A loop histidine, just ahead of a helix bearing glutamate, threonine and two aromatic side chains, marked the site on the target, an HTH merR-type domain-containing protein from Acidithiobacillus caldus. Every structure and binding outcome here came from computation, not experiment.

Target sequence: MRDAGYRIGEVAKIAGVHVETVRFYERQGIIHQPVKPPTGIRRYSLESIDRIRFVKHAQALGFTLQEARDLLALRTRASGSCERVQVQATRKLQLVQEKLAALQRLEKTLTSFLEECGRPGRPTTEECPVLQALGGEEDDGAGPLHVRGRSL

Starting 71-residue minibinder: DEDDELFTYQEVMDFIDKNYGDEEIKEKAKKYFVSFATQNGMMSPLEPEKESFSKGFIKEFLKDFKKKFLQ

At the start, binder F36 and N40, on helix 2, lay against that histidine, target H18. The following binder loop, including G41 through E51, ran across target F24, Y25, Q59 and G62 and reached the basic target residues R91, K92 and K99. Below, residues belong to the binder unless labelled as the target's.

With G41N and S44W made together, binding was predicted to be poorer. In the parent sequence, the G41 backbone hydrogen-bonded to target Y25, while S44 bonded to the backbone of target G62 and rested on target T64. The mutant could not be placed reliably. Either larger side chain may have crowded this close-fitting loop.

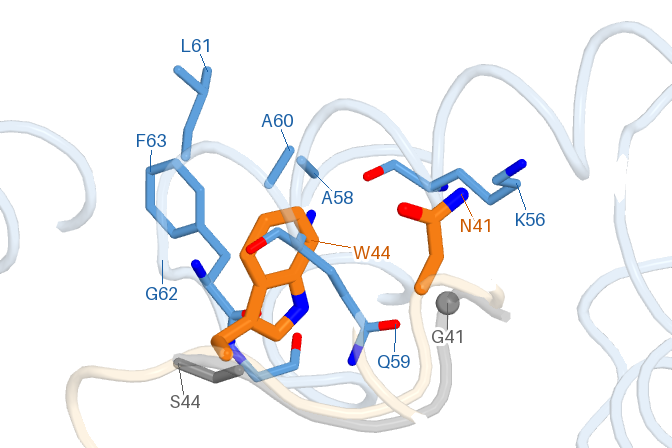
S44W and G41N overlaid on the parent pose near target Q59, G62 and T64, with old side chains gray, new ones orange and target residues blue. Throughout, dashed lines are the polar contacts of just the one model drawn; some don't hold up in repeat predictions, and the text doesn't count them.

When F57Y was modelled, it came out ahead of the parent sequence and was kept. Both rings, on helix 3, only grazed target E20 and T21. Elsewhere, M43 gained a backbone hydrogen bond to target Q59, and Q39 lost one to target K56. A hydroxyl may suit these polar surroundings, but the contacts gave no clear explanation.

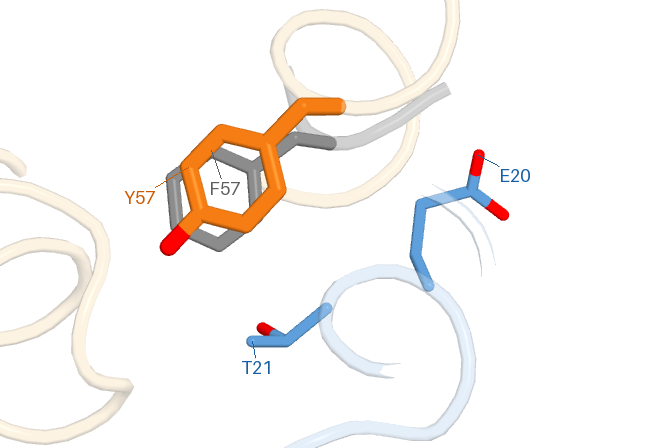
F57Y beside target E20 and T21.

In the L6V/M42I mutant, the predicted interaction was weakened. Loop residue L6 had only brushed target F24, whereas M42 had lain across target T21 and F24 with its backbone bonded to target Q59. No dependable pose emerged. Branched isoleucine may fit less well than flexible methionine, though the mutations were not separated.

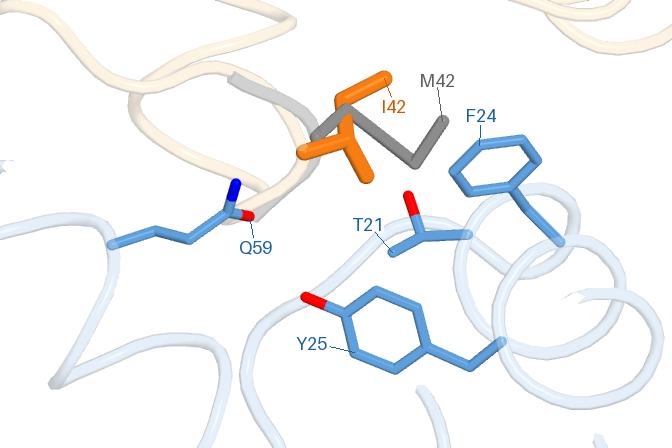
M42I among target T21, F24, Y25 and Q59.

With D4N and Q39E included, the binder was expected to outbind the parent sequence, and both were carried forward. Loop position 4 had no lasting contact either way, and position 39, on helix 2, stayed at the fringe of target G16 and K56. N40 gained a hydrogen bond to target H18, while M43 lost its bond to target Q59. Any benefit appeared indirect.

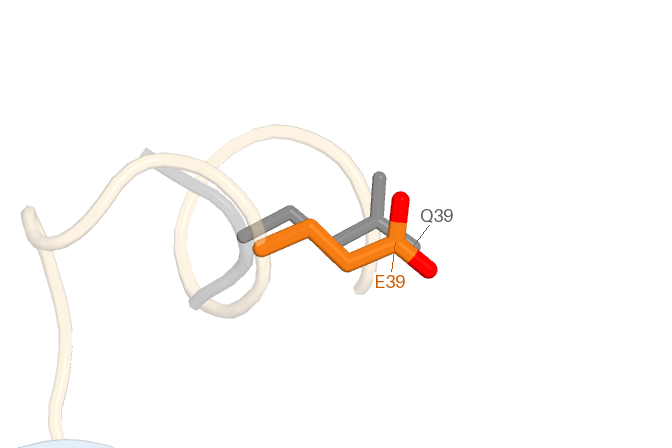
Q39E, with no target residue near enough to draw.

Once D3L and E60M were made, computed binding was better, and this mutant became the parent sequence. Loop residue D3 gave up a salt bridge to target R27, but its charge near target E20 also disappeared; leucine made no stable contact. On helix 3, M60 settled against target H18 and E20, where glutamate had hardly engaged, and N4 now leaned on target R27. Reduced repulsion and added packing could both have helped.

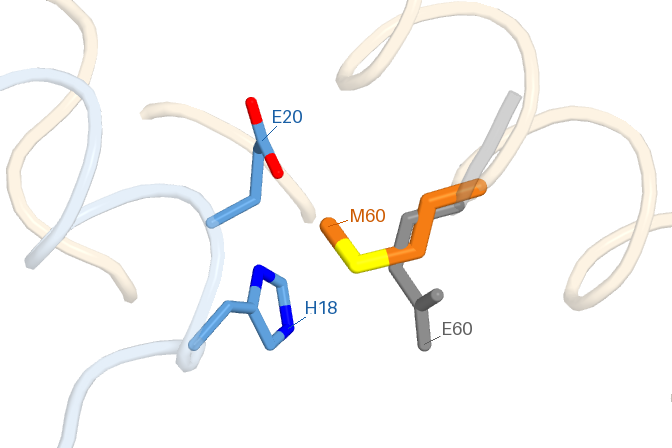
E60M beside target H18 and E20.

When E39R, M42I, L46P and E47M were modelled together, the mutant fell far behind the parent sequence. E39 had been peripheral, but in the loop M42 had covered target T21 and F24, L46 had met target G62 and K99, and E47 had formed a salt bridge with target K92. No trustworthy placement remained. Lost charge pairing, a proline-constrained backbone and isoleucine at 42 were all plausible causes.

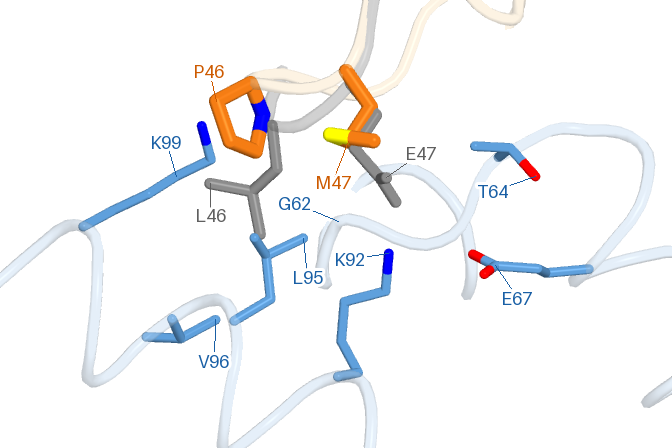
E47M and L46P overlaid on the parent pose near target G62, K92, L95 and K99.

In the L3E/T38I/N40D/G56K mutant, the predicted interaction was strengthened, and all four mutations were retained. Positions 3 and 38 had no persistent contact before or after. D40 kept asparagine's association with target V17, H18 and T21, adding a hydrogen bond to the target H18 backbone and packing against target T21. On helix 3, K56 reached target E20, which glycine had scarcely approached. A carboxylate accepts hydrogen bonds well near the start of a helix, and lysine complements an acidic neighbour, but neither effect was isolated.

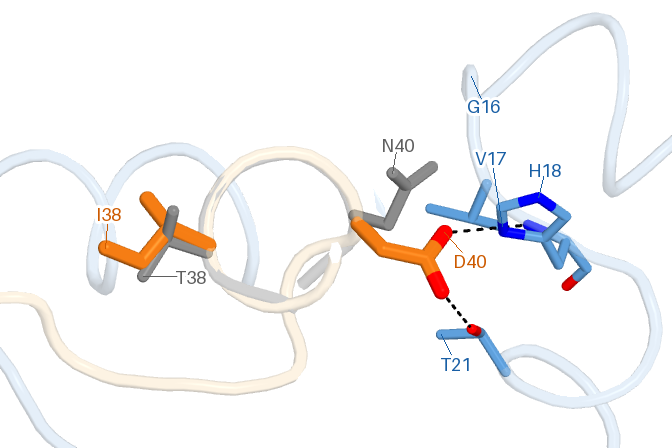
N40D and T38I with target G16, V17, H18 and T21.

As long as it carried D40L, the binder was expected to underperform the parent sequence badly. Leucine could not reproduce aspartate's side-chain hydrogen bonds to target H18 and T21, and no reliable complex was found. This single mutation suggested that the polar network was an anchor.

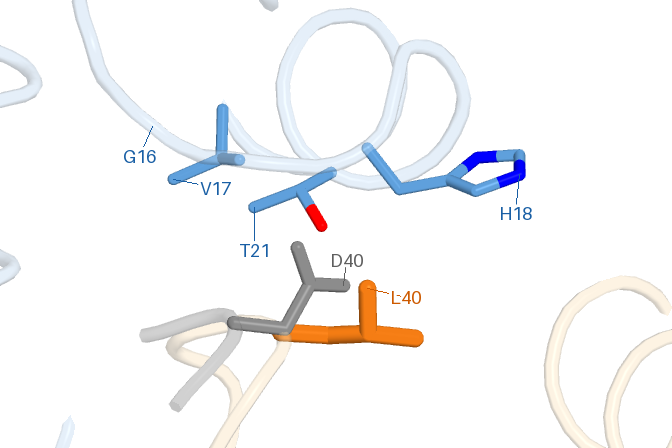
D40L beside target V17, H18 and T21.

With K50D made, binding was predicted to be poorer. The loop lysine had rested on target T64 despite sitting near the like-charged target R91; aspartate only skimmed that threonine. The long side chain's packing apparently mattered more than relief of the repulsion.

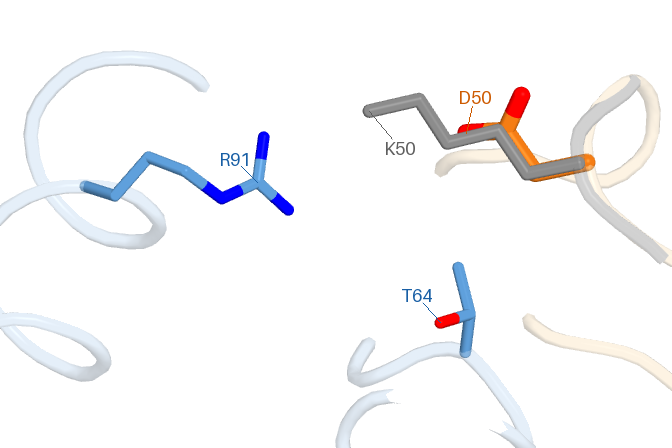
K50D with target T64 and R91.

When L46G and S54Y were modelled, the mutant came out far behind the parent sequence. L46's packing against target G62, K92 and K99 gave way to a backbone hydrogen bond with the last of these. Loop residue Y54 now covered target F24 and R27, while N4 and L6 lost their packing there. New polar contacts elsewhere, including a salt bridge from K56 to target E20, evidently did not compensate. A looser loop or a displaced N-terminal segment could have been responsible.

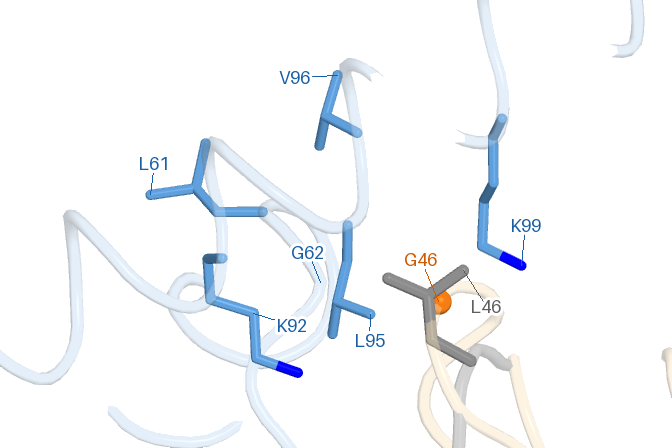
L46G among target G62, K92, L95 and K99.

In the G41V mutant, the computed interaction was greatly weakened. Glycine had brought the loop backbone within hydrogen-bonding reach of target Y25, and with valine no convincing pose was found. Consistent with the earlier mutant containing G41N, the position probably lacked room for a side chain or needed glycine's backbone freedom.

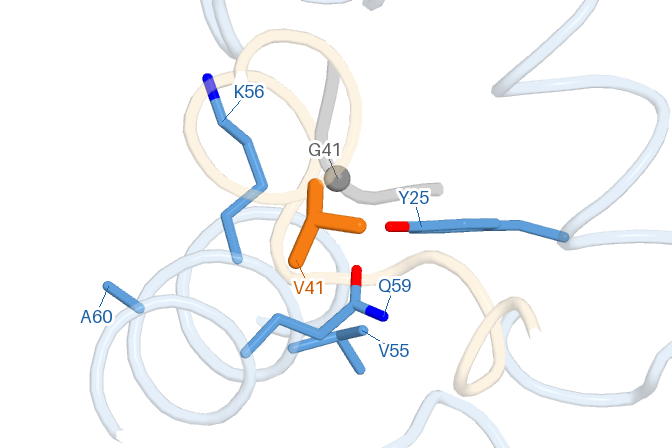
G41V overlaid on the parent pose near target Y25, K56 and Q59.

With Y9F, E27S, E51P and K56M included, the binder was expected to fall well short of the parent sequence. Helical positions 9 and 27 stayed off the interface, and M56 still lay on target E20. P51 touched target F24 but lacked glutamate's hydrogen bonds to target Q59 and the target L65 backbone. M42 also lost its bond to target Q59, and N4 released target R27. E51P was the likeliest cause, though unproven.

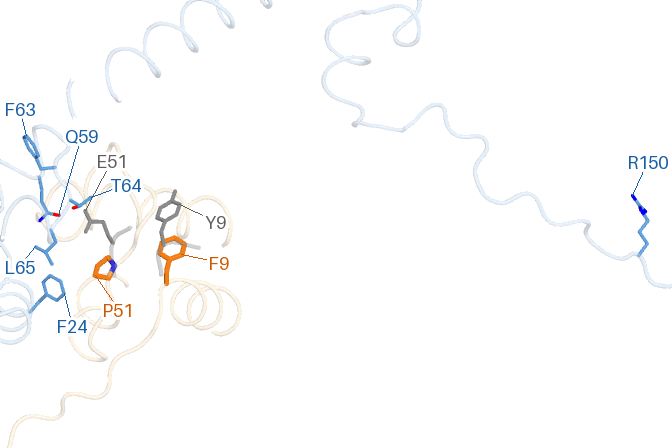
E51P and Y9F with target F24, Q59, T64 and L65.

Once M43N was made, predicted binding was poorer. Both loop side chains made only glancing contact with target Q59, and S54 gained a hydrogen bond to target E20. These contacts did not account for the decline.

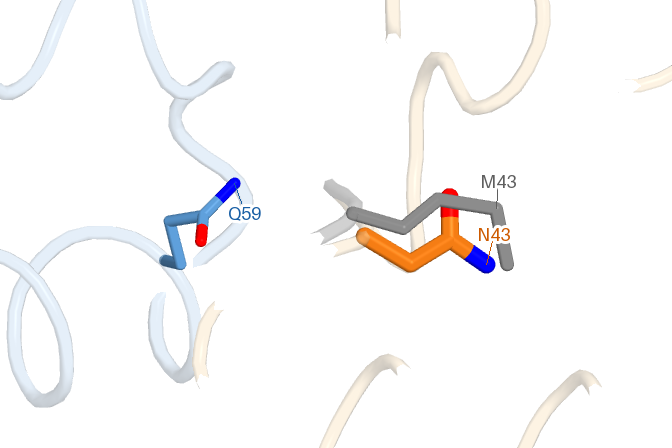
M43N beside target Q59.

When N4A, E39N, S52A and Y57L were modelled, the mutant finished behind the parent sequence. A4 lost asparagine's hydrogen bond and packing with target R27, and L57 lost tyrosine's contact with target E20. Positions 39 and 52 remained marginal, while E51 no longer bonded to target Q59. Several losses may have added up.

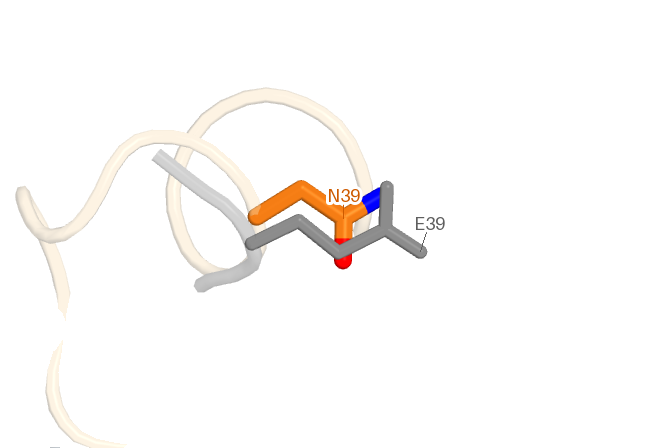
E39N, with no target residue within drawing range.

In the E39Q/G41K/E51R/M60W mutant, the predicted interaction was severely weakened. Besides altering peripheral E39, it replaced the glycine next to target Y25, reversed the charge that had faced target Q59 and L65, and enlarged the residue lying on target H18 and E20. It could not be positioned with confidence. Glycine loss fitted the G41V result, but the blame could not be divided.

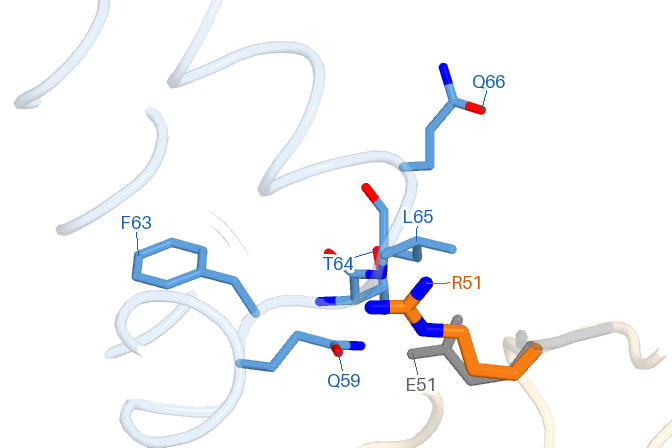
E51R overlaid on the parent pose near target Q59, T64 and L65.

As long as E51H and Y57R were present, the binder was expected to trail the parent sequence by a wide margin. H51 lay against target T64 and L65 without glutamate's hydrogen bonds, and R57 traded packing on target E20 for a bond to target T21. Positions 39 to 41 gained backbone bonds, but N4 and L6 lost their hold on target R27 and F24. As with proline, packing at 51 seemed a poor substitute for the carboxylate, although Y57R may have contributed.

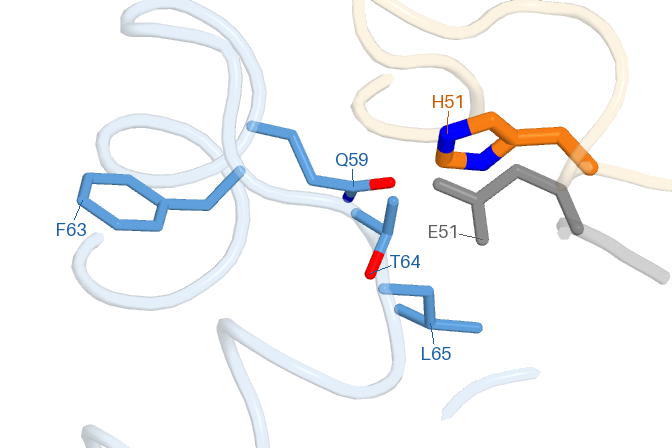
E51H among target Q59, F63, T64 and L65.

The best design was the L3E/T38I/N40D/G56K mutant, which also inherited D4N, Q39E, F57Y and E60M, and it was predicted to bind far better than the start.

Final sequence: DEENELFTYQEVMDFIDKNYGDEEIKEKAKKYFVSFAIEDGMMSPLEPEKESFSKKYIKMFLKDFKKKFLQ

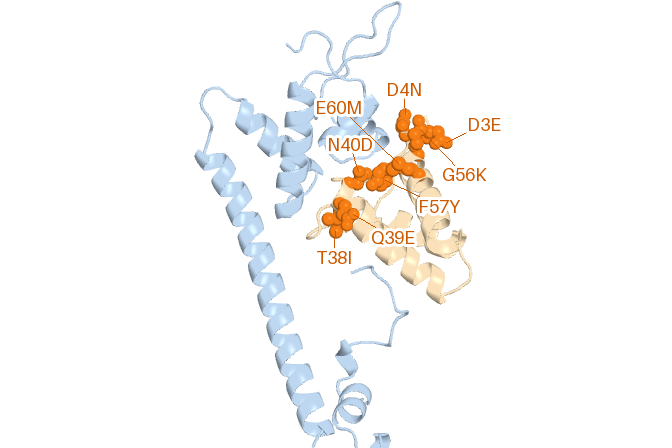
The final complex, with the target pale blue, the binder pale orange and side chains that differ from the start as orange spheres.

The predictions favored a compact hydrogen-bond acceptor, D40, against target H18 and T21, followed by glycine at 41 beside target Y25. Single mutations supported both, along with keeping M43 and the long side chain of K50. Combined mutations pointed less firmly to flexible, hydrophobic M42 on target F24, small polar S44 and aliphatic L46 by target G62, acidic E47 near target R91 and K92, and the E51 carboxylate at target Q59 and L65. Around that core, the favored design set K56, Y57 and M60 against target E20, N4 against target R27 and L6 against target F24. The predictions argued against a hydrophobic residue at 40, any of the side chains tried at 41, and combinations that put proline in the loop, stripped L46 or replaced E51.